Reading a nanobody interface on a bacterial monooxygenase

The surface our nanobody covers is a helical stretch of a bacterial antibiotic biosynthesis monooxygenase, together with a neighbouring loop and strand. It mixes polar and charged side chains with exposed hydrophobic ones.

Target sequence: MLKYGLLAKLEAKPGMEREVATLLAGALPIAQGEHETRTWYAFRSGPTSFGIFDTFEDEHGREAHLQGQIAKALMDNADRLLARPPTIDKIDLMAAKN

Starting nanobody: QVQLVESGGALVQPGGSLRLSCAASGFTVSTYAMRWYRQAPGKEREWVAYISGGEGDTSYEDSVKGRFTISRDDARNTVYLQMNSLKPEDTAVYYCAKQGLEDGVLEISSWGQGTQVTVSS

Predicted starting complex, target first:
Amino acid sequence: MLKYGLLAKLEAKPGMEREVATLLAGALPIAQGEHETRTWYAFRSGPTSFGIFDTFEDEHGREAHLQGQIAKALMDNADRLLARPPTIDKIDLMAAKN
Amino acid sequence: QVQLVESGGALVQPGGSLRLSCAASGFTVSTYAMRWYRQAPGKEREWVAYISGGEGDTSYEDSVKGRFTISRDDARNTVYLQMNSLKPEDTAVYYCAKQGLEDGVLEISSWGQGTQVTVSS
């Protein structure tokens, strides 16, 4: 049962929205290769607001994702693309429909 | 208490090699993404190399690709930077860094004190 999640929130600088979208969409192959990352959703929630929601079966898989290549890409590009550093919440899933 | 201690910096001739070490304590090095940065006199600190937590995937800044190799020894809780074909442009203080999540922000959570590498022509 999936009990663990991460919610990343990204706010793009004005004019950088397309590049943020490209960065997030381009991360899909990395997420596909992460066996312990069980679901992964990159989304846009407003004109400059983006996010990633993903889920894991245990804390080990969640930590591995947080310490993996997608997180690196966010950190490395944050100053150029984002109005502020990304925020990441660790999520306890209370209910899910698959 | 998290600590990172770099060693191995030296004066070398162009074309030479060095291996830097970063001994970690207070955490398990294989669990976290680890990075090397460097700072030349009068310049900003720049990223050099990265190794992911878990699987140990690596990546490098373009100017060091093919010459530098990041690795780790989980039994010794140590990260390495093997530097080959050194150039005068590689002269800098080299820093080991631990990536972490601090108050909901993904950032470098710990830095070492640095070790000086000088490549003299």
């Amino acid at each position: 049962m999936l009990k663990y999640g991460l919610l990343a929130k990204l706010e793009a600088k004005p004019g950088m929205e397309r590049e943020v979208a490209t960065l997030l969409a381009g991360a899909l192959p990395i997420a596909q290769g992460e066996h312990e990352t069980r679901t992964w959703y990159a989304f846009r929630s407003g004109p400059t607001s983006f996010g990633i929601f993903d889920t894991f079966e245990d804390e080990h898989g969640r930590e591995a994702h947080l310490q993996g290549q997608i997180a690196k890409a966010l950190m490395d590009n944050a100053d150029r693309l984002l109005a502020r550093p990304p925020t990441i919440d660790k999520i306890d899933l209370m209910a899910a429909k698959n | 208490q998290v600590q990172l201690v770099e060693s191995g910096g030296a004066l070398v001739q162009p074309g030479g090699s060095l291996r830097l070490s970063c001994a970690a304590s207070g955490f398990t090095v294989s669990t976290y993404a680890m990075r090397w940065y460097r700072q030349a006199p009068g310049k900003e600190r720049e990223w050099v190399a990265y190794i992911s937590g878990g699987e140990g995937d690596t990546s490098y800044e373009d100017s060091v690709k093919g010459r530098f190799t990041i690795s780790r020894d989980d039994a010794r809780n140590t990260v390495y930077l093997q530097m080959n074909s050194l150039k005068p442009e590689d002269t800098a203080v080299y820093y080991c860094a631990k990536q972490g999540l601090e108050d909901g922000v993904l950032e470098i959570s710990s830095w070492g004190q640095g070790t000086q590498v000088t490549v003299s022509s």

All structures and effects on binding here are computed, and none has been tested by experiment. Residues are numbered sequentially along each chain, without an antibody numbering scheme. Every mutation is in the nanobody, and each round is compared with the working design, the best variant so far.

Q: What does R35->N in CDR1 do?

A: The predicted effect is strongly negative. Arginine forms a salt bridge with target D76, and with asparagine the nanobody cannot be placed reliably. A short, neutral side chain probably suits this acidic neighbour poorly.

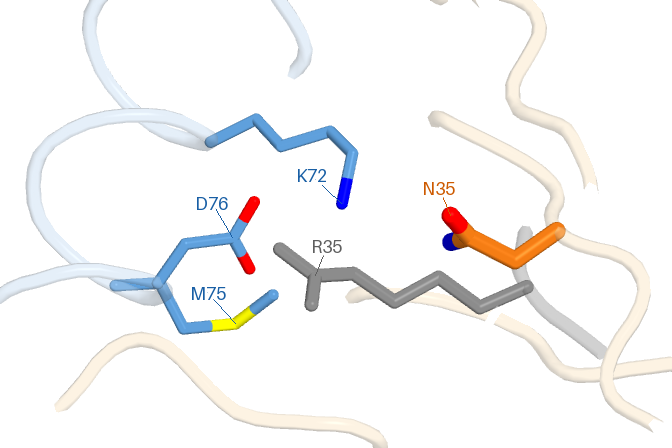
R35->N is shown with the old side chain in gray, the new one in orange, and target K72, M75 and D76 in blue. The close-ups each come from a single predicted structure, whose polar contacts are dashed; the discussion ignores those that don't recur across predictions.

Q: What about Y32->V in CDR1 with G53->I in CDR2?

A: Predicted affinity decreases sharply. Y32 rests against target Q67, and G53 hydrogen bonds to it backbone to backbone. The variant has no dependable pose. Losing the ring or crowding the glycine's position could each be responsible.

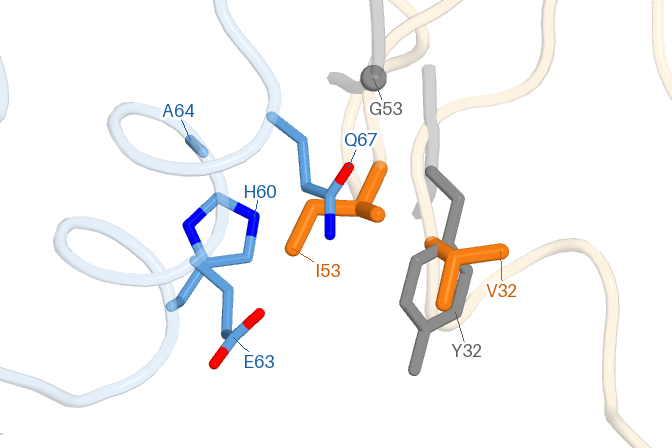
Y32->V and G53->I appear with target H60, E63, A64 and Q67.

Q: How do D57->L in CDR2 and G104->M in CDR3 fare?

A: This is a much poorer predicted binder. D57 hydrogen bonds to target Q69, while the backbone of G104 pairs with that of target I88. Leucine cannot make a side-chain hydrogen bond, and methionine may restrict the loop, but the new pose is too uncertain to tell.

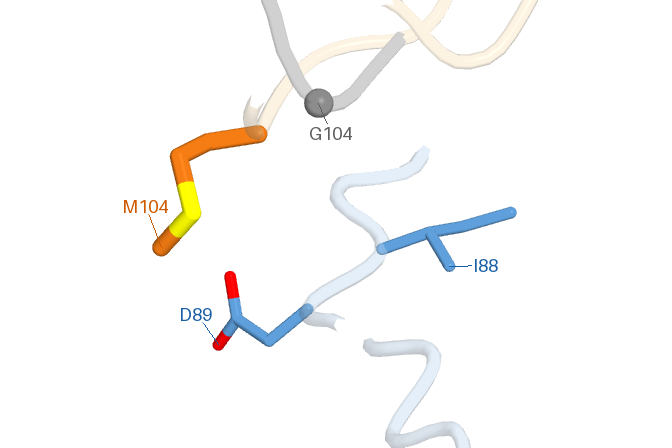
G104->M is drawn beside target I88 and D89.

Q: And T31->D in CDR1 with D57->S?

A: Predicted affinity is essentially unchanged, so neither is kept. Either residue at position 31 only grazes target E63 and Q67. S57 still hydrogen bonds to target Q69 and adds a backbone bond. Nanobody Y50 gains packing against target G68 and Q69, while L101 loses contact with target K90.

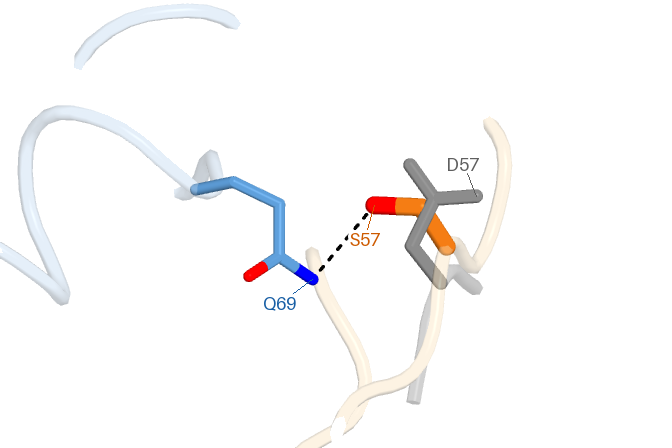
D57->S is shown with target Q69.

Q: What follows from Q99->F in CDR3?

A: The modelled interface deteriorates badly. Glutamine lies against target M75, and phenylalanine leaves no convincing pose. Aromatic rings often pair well with methionine, so the trouble may be a lack of room or the loss of the amide.

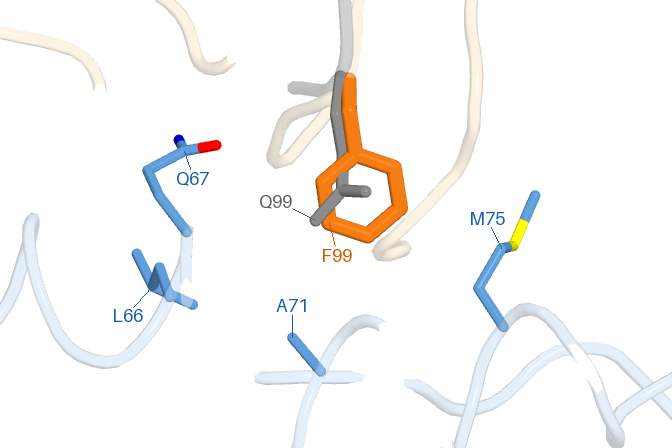
Q99->F appears among target L66, Q67, A71 and M75.

Q: How does Q99->Y compare with the working design?

A: It is a far poorer predicted binder, again with no reliable placement. Adding a hydroxyl to the ring does not help, which suggests that the space beside target M75 favors a slimmer, flexible side chain.

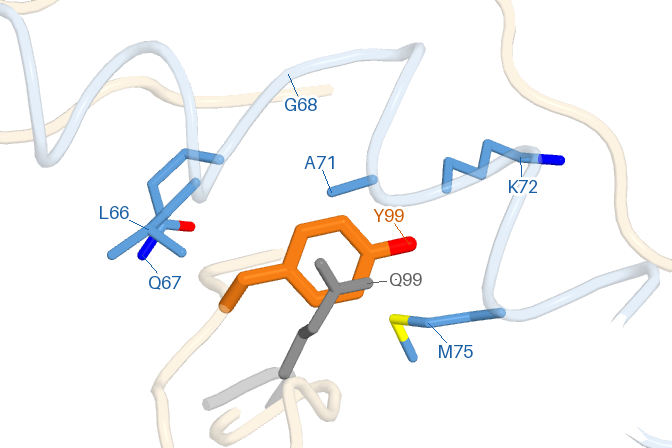
Q99->Y is drawn with target L66, Q67, G68, A71, K72 and M75.

Q: What if Q99->K comes with G100->Y, its CDR3 neighbour?

A: The predicted effect is heavily negative. In the working design Q99 meets target M75 and G100 brushes target Q67, but the variant's contacts cannot be trusted. The new charge and the new bulk are both plausible causes.

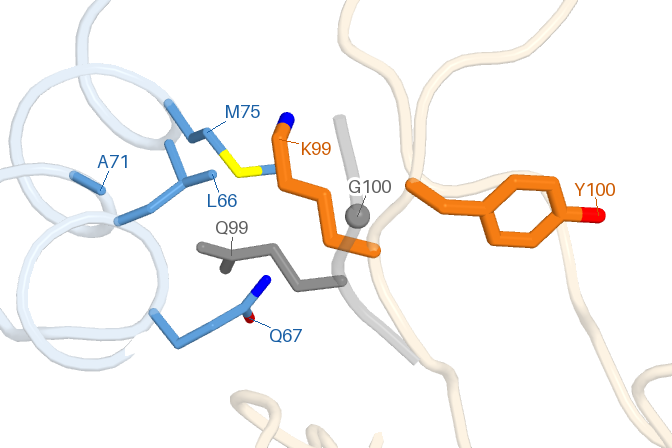
Q99->K and G100->Y are laid onto the earlier design's pose beside target L66, Q67, A71 and M75.

Q: What happens with R35->K?

A: Predicted affinity holds about level, and arginine stays. Lysine loses the salt bridge to target D76 and finds no steady partner. Elsewhere, Y32 gains contact with target E63, Q99 trades target M75 for hydrogen bonds to target Q67, and nanobody L106 leaves target A71. Set beside asparagine, this suggests that positive charge or length matters more than the bridge itself.

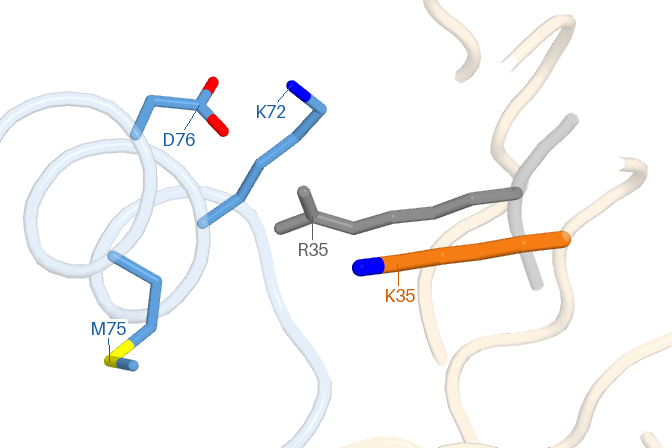
R35->K is shown near target K72, M75 and D76.

Q: What does the charge reversal E107->K in CDR3 do?

A: Predicted affinity increases, and K107 enters the working design. Both residues merely skim target M75, so the contacts do not explain the gain. Longer-range electrostatics is one possibility.

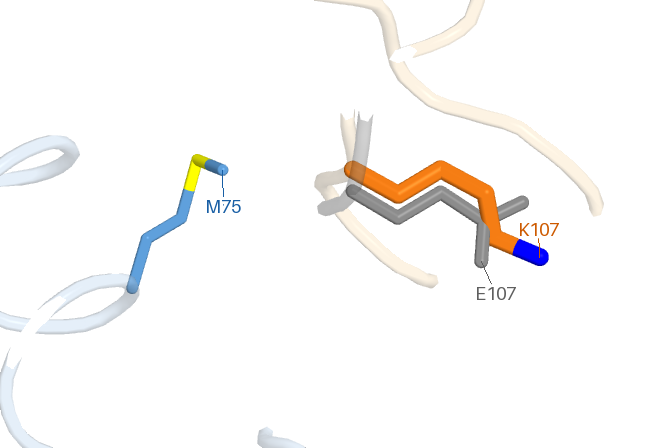
E107->K appears beside target M75.

Q: How about A33->N in CDR1 with D57->Y?

A: The modelled interface deteriorates severely. A33 sits against target Q67 with a backbone hydrogen bond, and D57 bonds to target Q69. The variant has no credible pose, perhaps because either larger residue crowds this close approach.

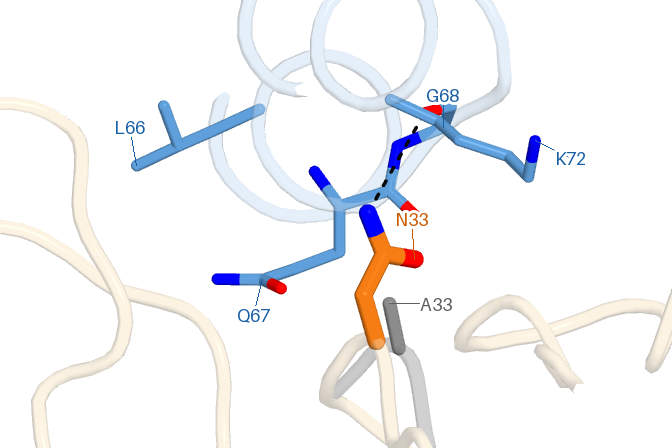
A33->N is drawn with target L66, Q67, G68 and K72.

Q: What comes of pairing D57->S with S109->T in CDR3?

A: The predicted effect is positive, and both are carried forward. Serine again adds a backbone hydrogen bond to target Q69, and Y50 settles against target G68 and Q69. Position 109 has no steady target contact before or after. Similar gains brought no net benefit alongside T31->D, so we cannot credit serine alone.

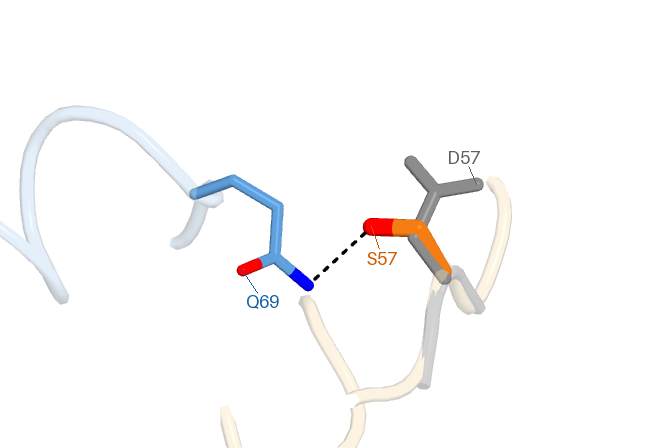
D57->S appears next to target Q69.

Q: And A33->Y together with Q99->H?

A: Predicted affinity decreases steeply. Rings replace the side chains that meet target Q67 and M75, and the nanobody's placement becomes uncertain. Crowding at either position would fit the earlier rounds.

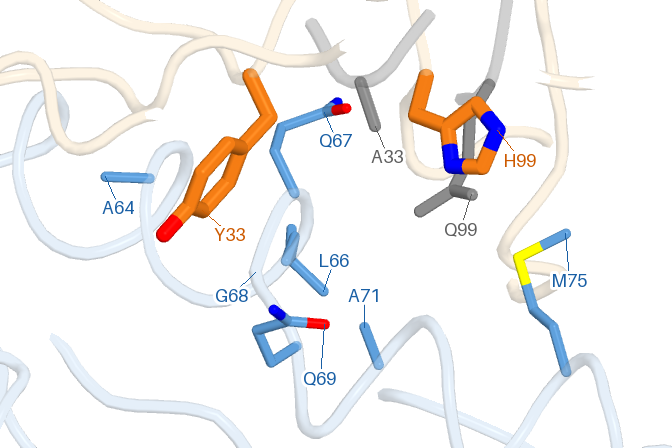
A33->Y and Q99->H are shown with target A64, L66, Q67, G68, Q69, A71 and M75.

Q: What do S52->F in CDR2 and T109->S do together?

A: They give a much poorer predicted binder. S52 lies against target G68, whereas phenylalanine contacts target A64 and Q67. Y32 loses target Q67, and Y50 loses its packing and hydrogen bond with target G68. The ring seems to displace its neighbours, though the reversal at 109, still without steady contact, may contribute.

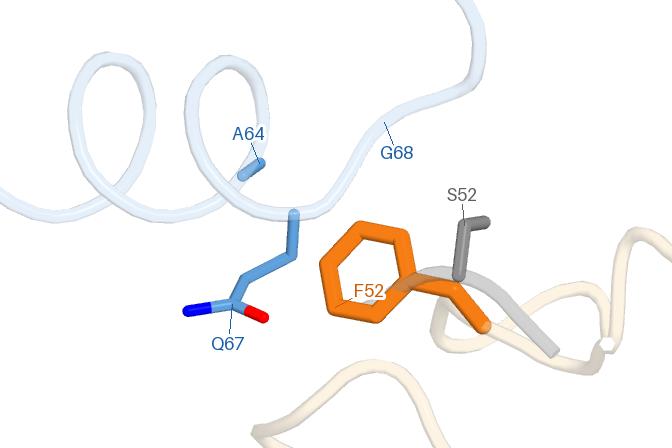
S52->F is drawn beside target A64, Q67 and G68.

Q: What about G54->Y in the same loop?

A: The modelled interface improves, and Y54 joins the working design. Glycine has no lasting contact, while tyrosine lies across target H60, E63 and A64. The ring probably helps by covering more helix at no cost to existing contacts.

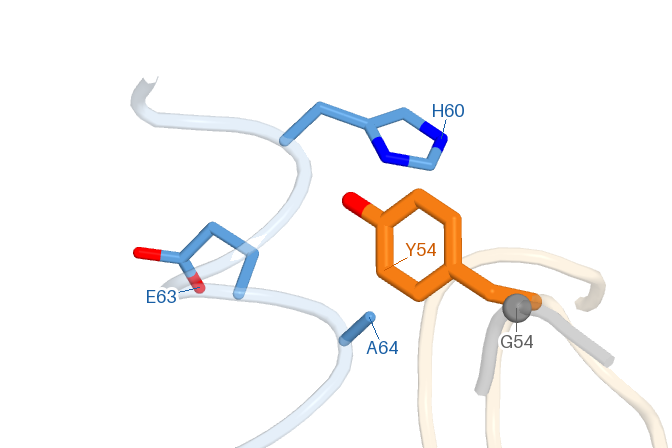
G54->Y is shown with target H60, E63 and A64.

Q: How do Y32->H and Q99->L fare?

A: The predicted effect is strongly negative. The new residues still meet target Q67 and M75, respectively. However, Y50 loses packing with target G68, S57 its backbone bond to target Q69, and L106 its contact with target M75. A substitution can evidently keep its own partner while unsettling others, though we cannot say which does so here.

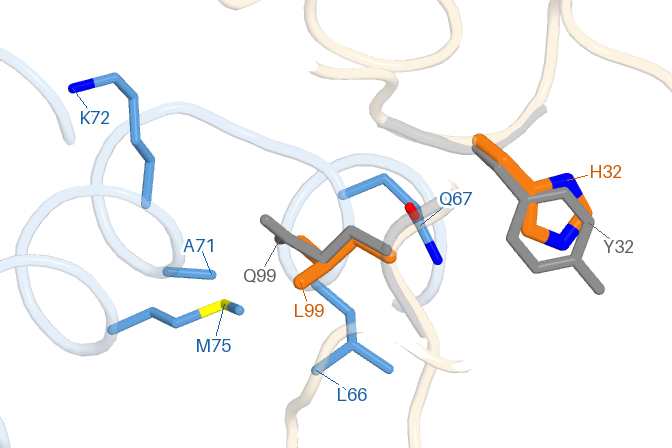
Y32->H and Q99->L appear with target L66, Q67, A71, K72 and M75.

Q: What does S52->Y do on its own?

A: Predicted affinity decreases greatly. Serine now only brushes target Q67 and G68, yet tyrosine leaves no trustworthy pose. As with phenylalanine, there is probably too little room for a ring.

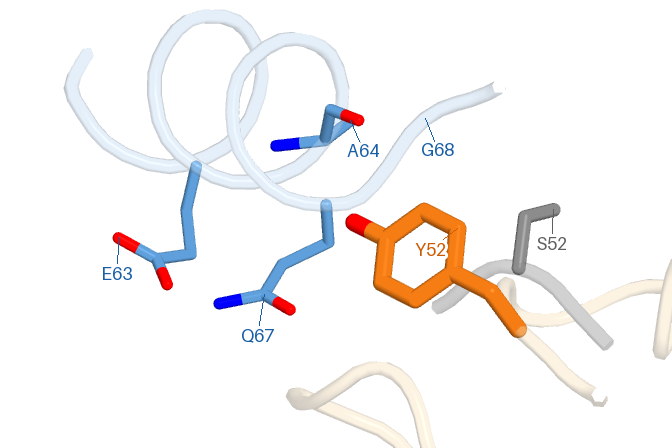
S52->Y is drawn among target E63, A64, Q67 and G68.

Q: What if Y54->R is combined with L101->K in CDR3?

A: The result is a far poorer predicted binder. Arginine keeps packing with target H60 and A64 but not E63, and adds a salt bridge to target E36 and a hydrogen bond to the target H60 backbone. Lysine, like leucine, meets target L66 and I88, and nanobody V105 gains target P85. The cost of placing a charge on that hydrophobic patch may outweigh the new bonds, although losing the tyrosine could also matter.

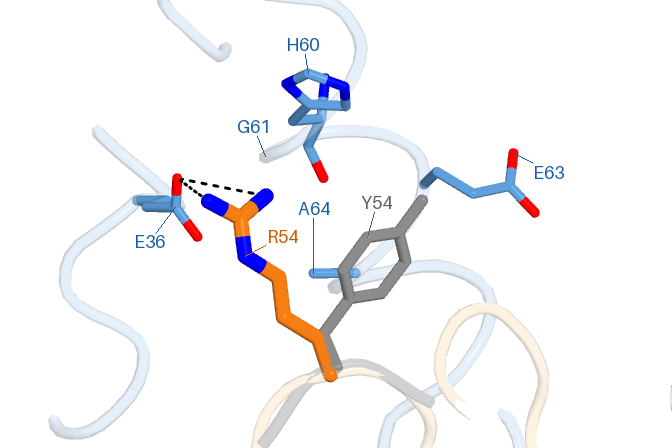
Y54->R is shown with target E36, H60, G61, E63 and A64.

Q: What happens with S52->Q and L101->T?

A: The modelled interface deteriorates. Glutamine presses against target G68 and hydrogen bonds to target Q69, while threonine retains target L66 and I88. Nanobody Y54, V105 and L106 gain contacts with target Q67, P85 and P86, respectively. But A33 loses packing with target Q67, and Y50 with target G68 and Q69. Crowding at 52 or less hydrophobic surface at 101 could explain the decline.

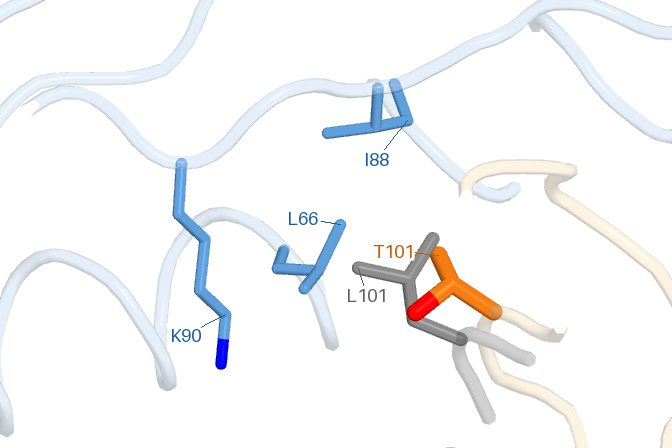
L101->T appears beside target L66, I88 and K90.

The top-ranked variant carries G54->Y, D57->S, E107->K and S109->T, and is a far better predicted binder than the start.

Its sequence: QVQLVESGGALVQPGGSLRLSCAASGFTVSTYAMRWYRQAPGKEREWVAYISGYEGSTSYEDSVKGRFTISRDDARNTVYLQMNSLKPEDTAVYYCAKQGLEDGVLKITSWGQGTQVTVSS

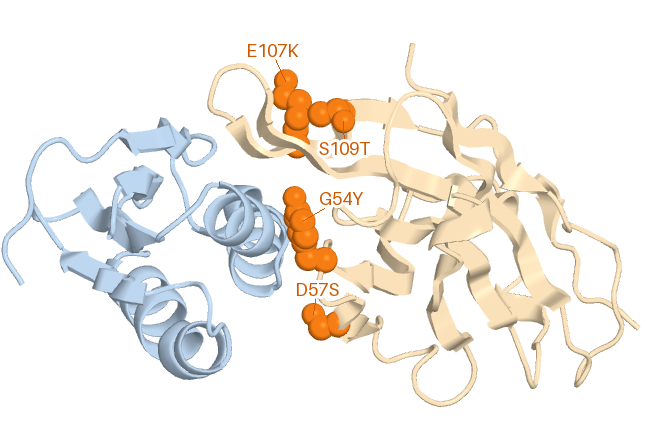
The final complex shows the target in pale blue and the nanobody in pale orange, with side chains that differ from the start as orange spheres.

The predictions favor a close fit around target Q67, G68 and Q69, supplied by nanobody Y32, A33, Y50, G53 and S57. Small residues appear to suit 33, 52, 53 and 57, though only 52 is changed in isolation. Position 54 is the place for an aromatic ring, against target H60, E63 and A64. Nanobody W47 and Y50 cover target K72, and position 35 prefers a long, positive side chain near target D76.

In CDR3, the models favor hydrophobic L101, L106 and I108 over target L66, A71, M75 and I88, with G104 bonding to the target strand's backbone. They also favor glutamine at 99 and lysine over glutamate at 107. They argue against rings at 52 or 99, a short neutral residue at 35 and, less certainly, polar or charged residues at 101. Added contacts are most promising when they leave the existing ones in place.